Shaping a minibinder against a bacterial SEC-C domain protein

The target is a bacterial SEC-C domain-containing protein, or possibly one domain of it, and the binder is an 84-residue helical miniprotein. Every structure and binding effect here comes from computation, not measurement.

Target sequence: MAASDPCPCGRGERFGSCCGAMHAGAEAPTAERLMRARYSAFVVGDADFLLASWHPGTRPDASEFELEADTKWLRLLVEATELGGPFDQTGTVTFAAIGRTSEGRFEQREHSRFLRGGSTGWQYVDGDSMD

Starting binder: MTEEERFERDFARFLRRYVGFDDELIREVVSSRSLRRRYREGLEAGELSPDADEETRRRFIRRFKWGVYLLFPRLYRRWRRRRQ

Backbone model:
């Protein structure tokens, strides 16, 4: 993905000044921004960013985590946030991600939990599947 | 039966009876070091105890399923589709 491409996270900015900046080392200022950067990492196949932004207490072994090459991500819809702002220590994000594989279209809804900290500014802890 | 064998049997039974996974998904989940650790943490925290309230157990299962999806998304989606 080129820096001048639209960012897949759907904020209306270019990738290089949006999620791409966080993949390159900028800290996420909010839990929502980290969640969007993680979604974009799934889109572009950046497993290193996904592991780096994962809270150490819940992070899977790197050898067990592999991105699915067959998935084409179509759309991200952020539905709600709770806390996760610039002065908060915790936050949650509720979202729907829509994708397609050779087996068809799917929607995954999640309520994800985040903690402030780490080299990425915020870290993903875990989530609740809402299916 | 060794302690490890008993753990794997109990974990597989939990996945089949309480989560509802099929055999293909269970085989992968039981073999995952990360997911075994998550299940063990739930046991130790009392989230899966007979004494835990139903909402505590349901919340653990929802979070556990999301972890399974993140590691085995193709198998998870197939399992979910078959349930519909």
């Amino acid at each position: 993905m080129a820096a001048s491409d639209p960012c897949p996270c759907g904020r209306g900015e270019r990738f290089g000044s949006c999620c791409g900046a966080m993949h390159a080392g900028a800290e996420a200022p909010t839990a929502e921004r980290l969640m969007r950067a993680r979604y974009s990492a799934f889109v572009v196949g950046d497993a290193d960013f996904l592991l780096a932004s994962w809270h150490p207490g819940t992070r899977p072994d790197a050898s067990e985590f592999e991105l699915e090459a067959d998935t084409k991500w179509l759309r991200l819809l952020v539905e709600a946030t709770e806390l996760g702002g610039p002065f908060d220590q915790t936050g949650t994000v509720t979202f729907a991600a829509i994708g397609r594989t050779s087996e068809g279209r799917f929607e995954q809804r999640e309520h994800s939990r985040f903690l402030r900290g780490g080299s990425t500014g915020w870290q993903y802890v875990d989530g609740d599947s809402m299916d | 039966m060794t302690e490890e064998e008993r753990f794997e049997r109990d974990f597989a039974r939990f996945l089949r009876r309480y989560v509802g996974f099929d055999d293909e998904l269970i085989r992968e989940v039981v073999s995952s070091r990360s997911l075994r650790r998550r299940y063990r943490e739930g046991l130790e925290a009392g989230e899966l105890s007979p004494d835990a309230d139903e909402e505590t157990r349901r919340r653990f299962i929802r979070r556990f399923k999301w972890g399974v999806y993140l590691l085995f998304p193709r198998l998870y989606r197939r399992w979910r589709r078959r349930r519909q």

The binder's S32, R33 and S34, around the start of helix 3, hydrogen-bond to target E64. Helix 4 lays W66, Y69, L70 and L71 across the target's strands and loops, while arginines on helix 5 pair with target E68, E103 and D131. Each candidate makes several swaps in the working design, the best binder so far.

Candidate 1. What does R37Q+R62H+L70F+Y76H do? R37 bonds to target R59 and D61, R62 rests on target D128, L70 lies against target W54 and Y124, and Y76 only grazes the target. Prediction: binding is much weaker, and no reliable pose emerges. Losing two arginines beside acidic residues may hurt, as may extra bulk at 70.

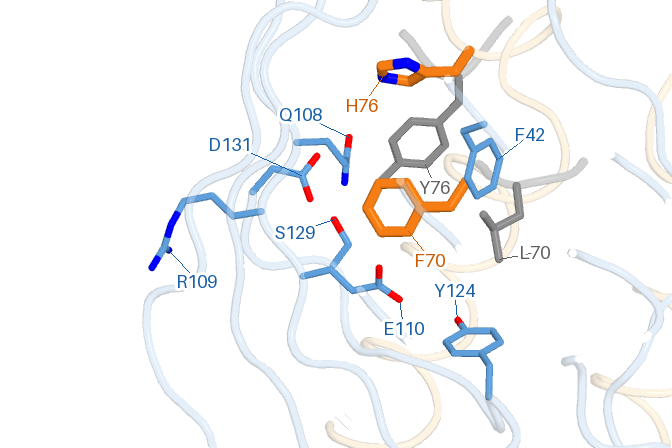
L70F and Y76H overlaid on the earlier pose near target F42, Y124 and D131, with old side chains gray, new ones orange and target residues blue. The close-ups each come from a single predicted structure, whose polar contacts are dashed; only those that persist from model to model count as bonds in the text.

Candidate 2. How does R33I+R74E+Y76H+R80P fare? R33 binds target E64 through its backbone, R74 and Y76 are marginal, and R80 engages target Q108 and D131. Prediction: it underperforms badly in silico, without a dependable pose. Proline cannot form the salt bridge and may distort helix 5, while E74 brings negative charge toward an acidic surface.

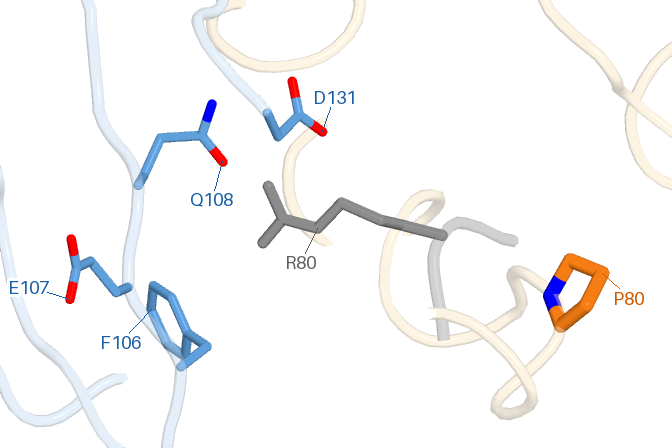
R80P overlaid on the earlier pose, near target Q108 and D131.

Candidate 3. What follows from R63D+L71I+Y76D+R80L? R63 pairs with target D128 but sits near target R113, L71 contacts target P60 and F65, Y76 is peripheral, and R80 pairs with target D131. Prediction: the set is severely damaging, leaving the placement uncertain. Removing two positive charges and adding two negative ones probably suits this acidic face poorly.

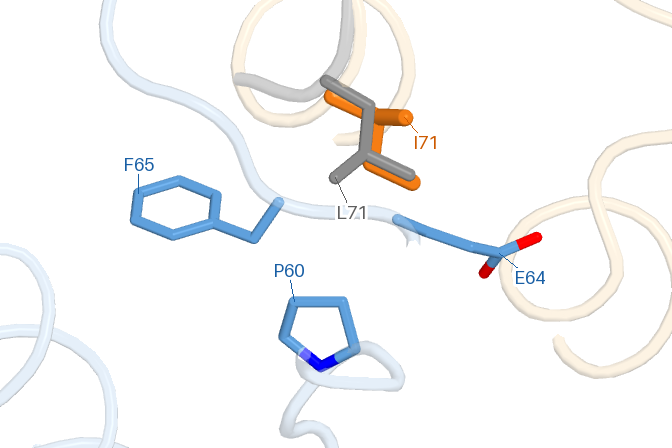
L71I overlaid on the earlier pose, beside target P60, E64 and F65.

Candidate 4. Where does F7L+S34T+W66I+Y69N lead? F7 has no stable contact, and S34 touches target P60, D61 and E64. W66 spans target Q108, G127 and S129 and hydrogen-bonds to target E110 and Y124; Y69 leans on target Q108. Prediction: this binds far more tightly and becomes the working design. T34 keeps the serine's contacts, L7 stays clear, I66 fits against target E110, D128 and S129, and N69 hydrogen-bonds to target Q108. R62 gains a backbone-to-backbone bond with target S129, and L70 shifts from target Y124 toward F42 and F65. Smaller side chains may let helix 4 settle closer, though no swap is tested alone.

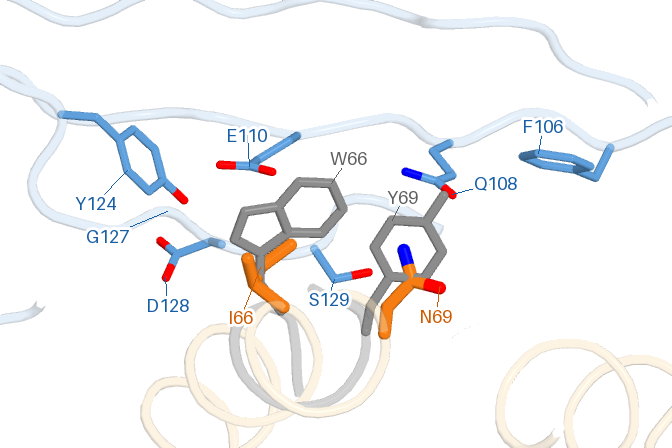
W66I and Y69N with target Q108, E110, D128 and S129.

Candidate 5. What happens with R37Y+L70F+Y76Q+R77M? R37 bonds to target R59 and D61, L70 nestles among target F42, W54 and F65, Y76 skims target S129, and R77 engages target E68 and F106. Prediction: binding weakens sharply, and no convincing pose is found. Two salt-bridging arginines are gone, and phenylalanine may crowd its aromatic neighbours.

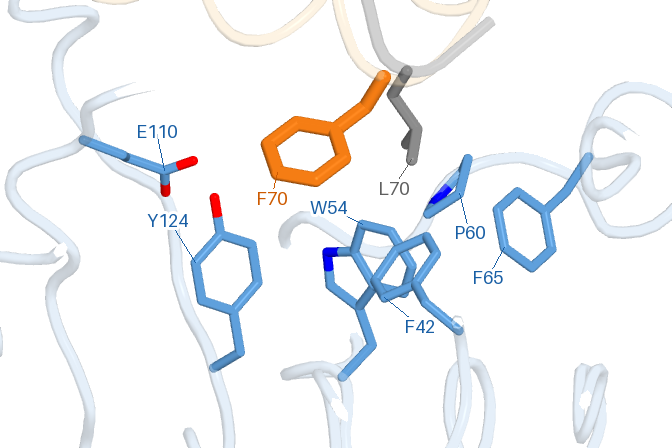
L70F overlaid on the earlier pose, among target F42, W54 and F65.

Candidate 6. How does D10A+F64L+L70Q+R80K compare? D10 and F64 make no lasting contact, L70 sits against target F42, W54 and F65, and R80 pairs with target D131. Prediction: it outperforms the working design in silico and replaces it. Q70 stays against target W54 and hydrogen-bonds to target Y124, K80 keeps the salt bridge, and I66 and L71 gain contact with target G127 and P60, respectively. An amide plausibly suits a spot offering both a ring and a hydroxyl, although A10 and L64 could contribute from outside the interface.

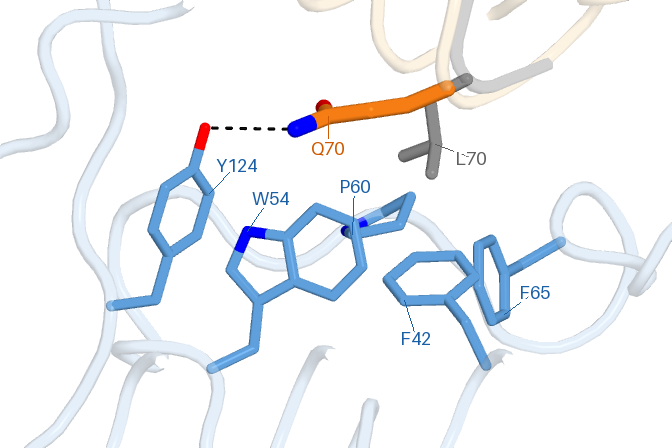
L70Q with target W54, F65 and Y124.

Candidate 7. What comes of R37Y+I66F+Q70V+R77V? R37 now only brushes the target, I66 covers target E110 and G127 to S129, Q70 bonds to target Y124, and R77 pairs with target E68. Prediction: these swaps are highly damaging, with no trustworthy pose. Valines can supply neither that hydrogen bond nor the salt bridge, and a ring at 66 may prevent a close fit.

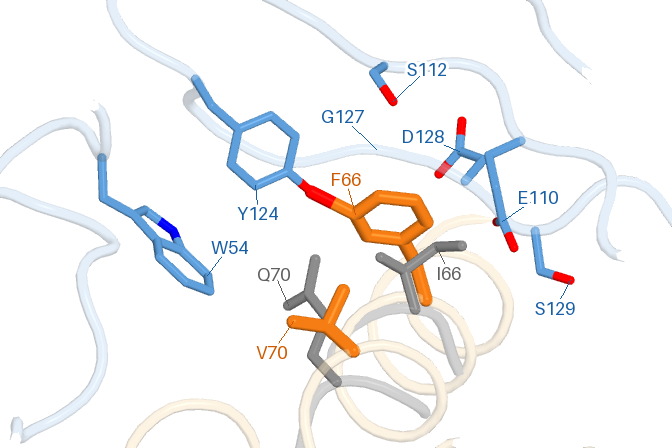
I66F and Q70V near target W54, E110 and Y124.

Candidate 8. What is the effect of R38T+R59V+R77K+R78A? R38 bonds to the backbone of target T58, R59 grazes target D128, R77 engages target E68 and F106, and R78 pairs with target E103. Prediction: the binder holds much more weakly. T38 and A78 lose contact, V59 stays marginal, and K77 keeps only target F106. The links from R74 to target E103 and T34 to target D61 also go. Losing helix 5's salt bridges to both glutamates is a likely cause.

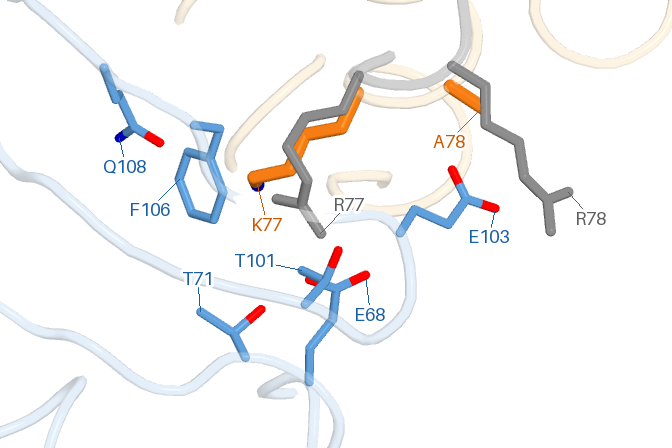
R77K and R78A near target E68, E103 and F106.

Candidate 9. How does I61K+I66Y+N69R+L71Y perform? I61 has no regular contact, I66 lies on target E110 and G127 to S129, N69 bonds to target Q108, and L71 meets target P60 and F65. Prediction: it underperforms by a wide margin in silico, and its pose is unresolved. Three larger side chains on helix 4's contact face may leave too little room.

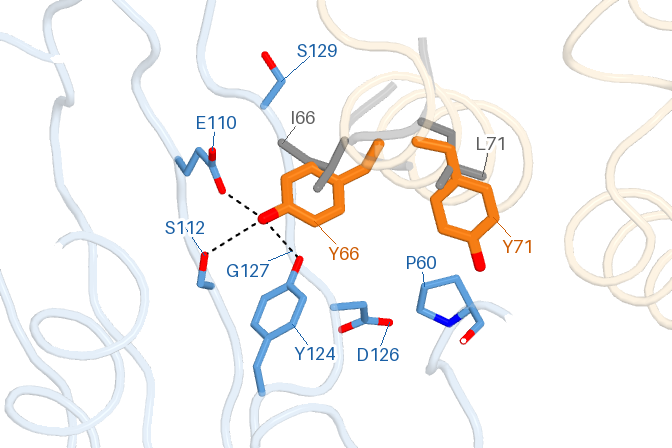
I66Y and L71Y near target P60, E110 and Y124.

Candidate 10. What does R33D+R38K+I66W+Q70F change? R33 engages target D61 and E64, R38 bonds to target T58, I66 covers target E110 and G127 to S129, and Q70 touches target W54 and Y124. Prediction: binding weakens greatly. D33 and K38 disengage. W66 hydrogen-bonds to target E110 and Y124 but misses S129, while F70 contacts target W54 and F65 and displaces no polar bond of its own onto Y124. L71 loses target F65. The large rings may make local contacts at the expense of the overall fit.

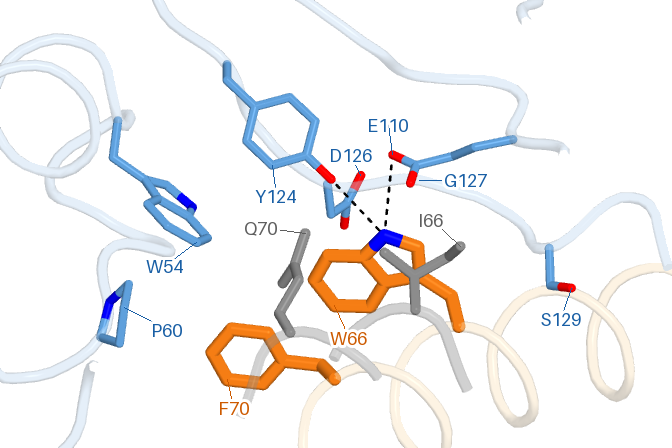
I66W and Q70F with target W54, E110 and Y124.

Candidate 11. What results from V19L+T34D+I66Y+L71Y? V19 has no stable contact, T34 holds target P60, D61 and E64, I66 lies on target E110 and G127 to S129, and L71 meets target P60 and F65. Prediction: the combination is strongly damaging. Y66 bonds to target Y124 and Y71 shifts onto target E64, but D34 scarcely reaches that glutamate, and S32 and R33 lose their bonds to it. Repulsion between the two carboxylates probably helps undo this anchor.

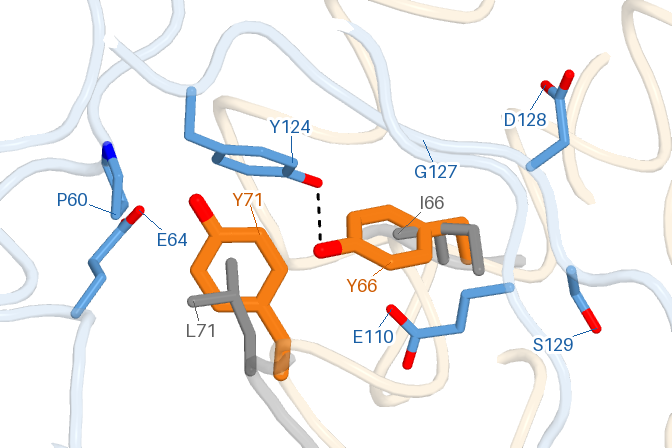
I66Y and L71Y with target P60, E64, E110 and Y124.

Candidate 12. How does R33E+R38E+K65E+I66V turn out? R33 engages target D61 and E64, R38 bonds to target T58, K65 skims target S129, and I66 covers target E110 and G127 to S129. Prediction: the swaps are tolerated, with essentially no change, so the working design stays. V66 keeps isoleucine's contacts and E65 remains marginal. E33 retains the backbone bond to target E64 despite their like charges, while E38 disengages and T34 loses target D61. The bonds to target T58 and D61 therefore seem dispensable.

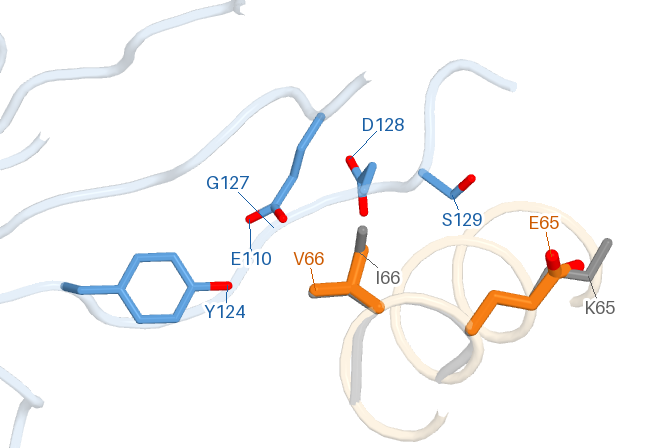
I66V and K65E near target E110, D128 and S129.

Candidate 13. What does T34V+R74D+K80L+R81M bring? T34 hydrogen-bonds to target D61 and E64, R74 pairs with target E103, K80 pairs with target D131, and R81 is peripheral. Prediction: binding is far weaker, with no credible pose. Valine mimics threonine's shape without its hydroxyl, and helix 5 loses three positive charges; either could be responsible.

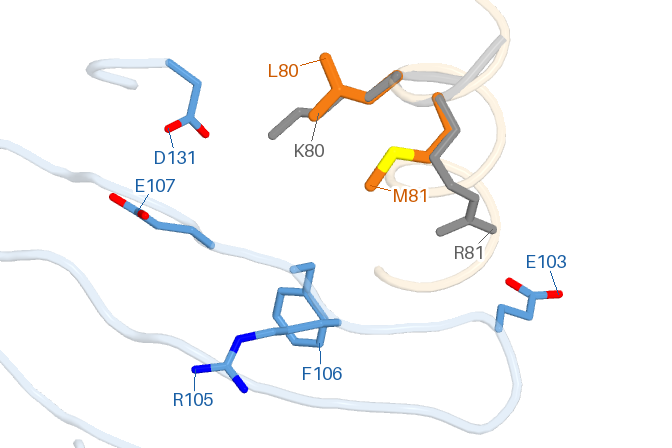
R81M and K80L overlaid on the earlier pose, near target E103 and D131.

Candidate 14. Where does S32N+T34D+Q70L+L71Y leave the binder? S32 and T34 bond to target E64, Q70 touches target W54 and Y124, and L71 meets target P60 and F65. Prediction: it underperforms heavily in silico. None of the new residues holds a consistent contact, and R33 lets go of target E64. Leucine served at 70 in earlier working designs, so suspicion falls more on the altered anchor and the bulky Y71.

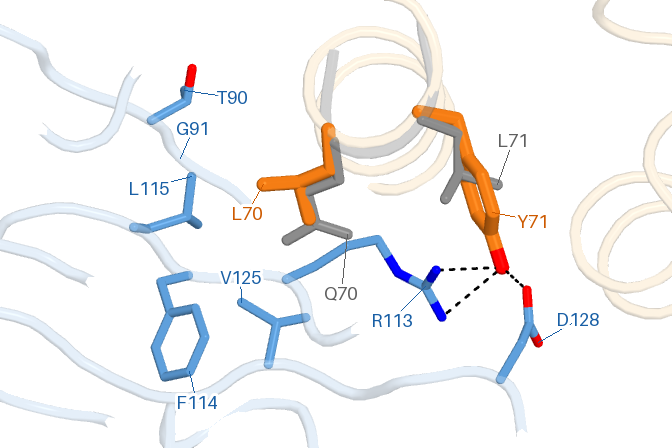
Q70L and L71Y near target R113, L115 and V125, with the old binder overlaid on the new pose.

Candidate 15. What follows from R37F+R63D+P73V+R77L? R37 grazes the target, R63 rests on target D126 near R113, P73 touches target E68, and R77 engages target E68 and F106. Prediction: the swaps are very damaging, and no pose is well supported. Aspartate might complement target R113, but it also faces target D126 and D128, and leucine at 77 cannot form a salt bridge.

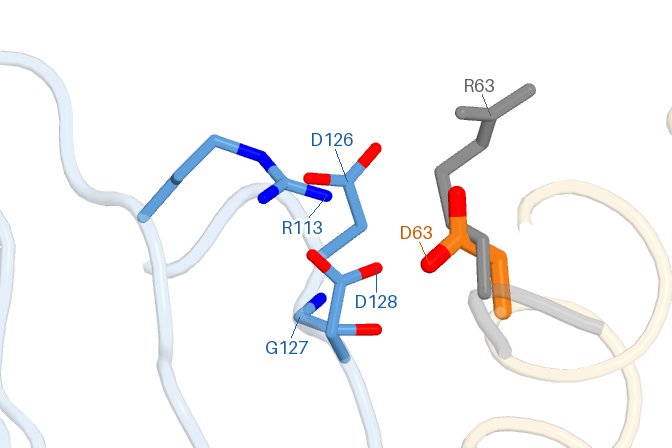
R63D near target R113, D126 and D128.

Candidate 16. How does T34S+I66W+G67D+K80R fare? T34 holds target P60, D61 and E64, I66 covers target E110 and G127 to S129, G67 has no stable contact, and K80 pairs with target D131. Prediction: this binds much more weakly. S34 keeps only target E64, D67 finds no partner, and R80 bonds to target S129 and D131. W66 bonds to target E110 and Y124, but the hydrogen bonds from R62, N69 and Q70 vanish. Added bulk at 66 or 67 may unseat helix 4.

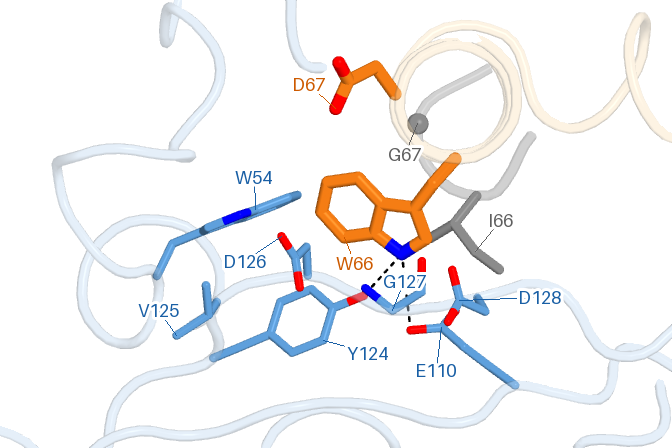
I66W and G67D near target W54, E110 and Y124.

The best design overall is candidate 6, which carries F7L+S34T+W66I+Y69N plus D10A+F64L+L70Q+R80K. It has a confidently modelled interface and is predicted to bind far more tightly than the start.

Final binder: MTEEERLERAFARFLRRYVGFDDELIREVVSSRTLRRRYREGLEAGELSPDADEETRRRFIRRLKIGVNQLFPRLYRRWKRRRQ

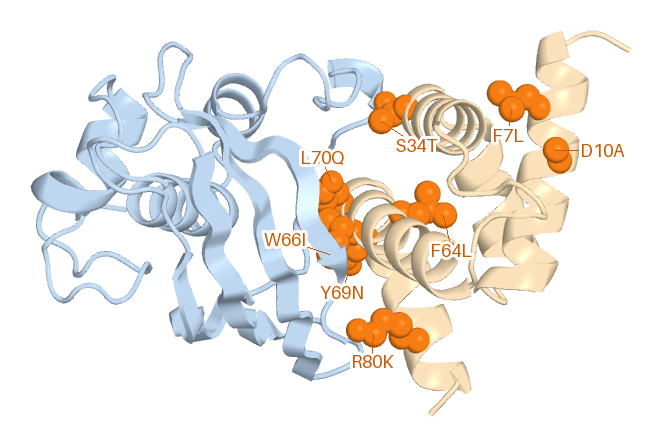
The final complex, with the target pale blue, the binder pale orange and side chains that differ from the start as orange spheres.

The predictions favor three contact regions, though grouped swaps leave each residue's share uncertain. At target E64, they favor hydrogen bonds from binder positions 32 to 34, with a small hydroxyl side chain at 34, threonine in the best design. Along helix 4, they favor compact isoleucine or valine at 66, asparagine at 69 for target Q108, glutamine at 70 for target W54 and Y124, and leucine at 71 for target P60 and F65. This arrangement accommodates the backbone bond from R62 to target S129. On helix 5, they favor arginines at 74, 77 and 78 for target E68 and E103, and lysine at 80 for target D131.

Positive charge at 33, 38 and 65 appears optional. The predictions argue against aromatic rings at 66, 70 and 71, aspartate at 34 or 63, and stripping positive charge from helix 5.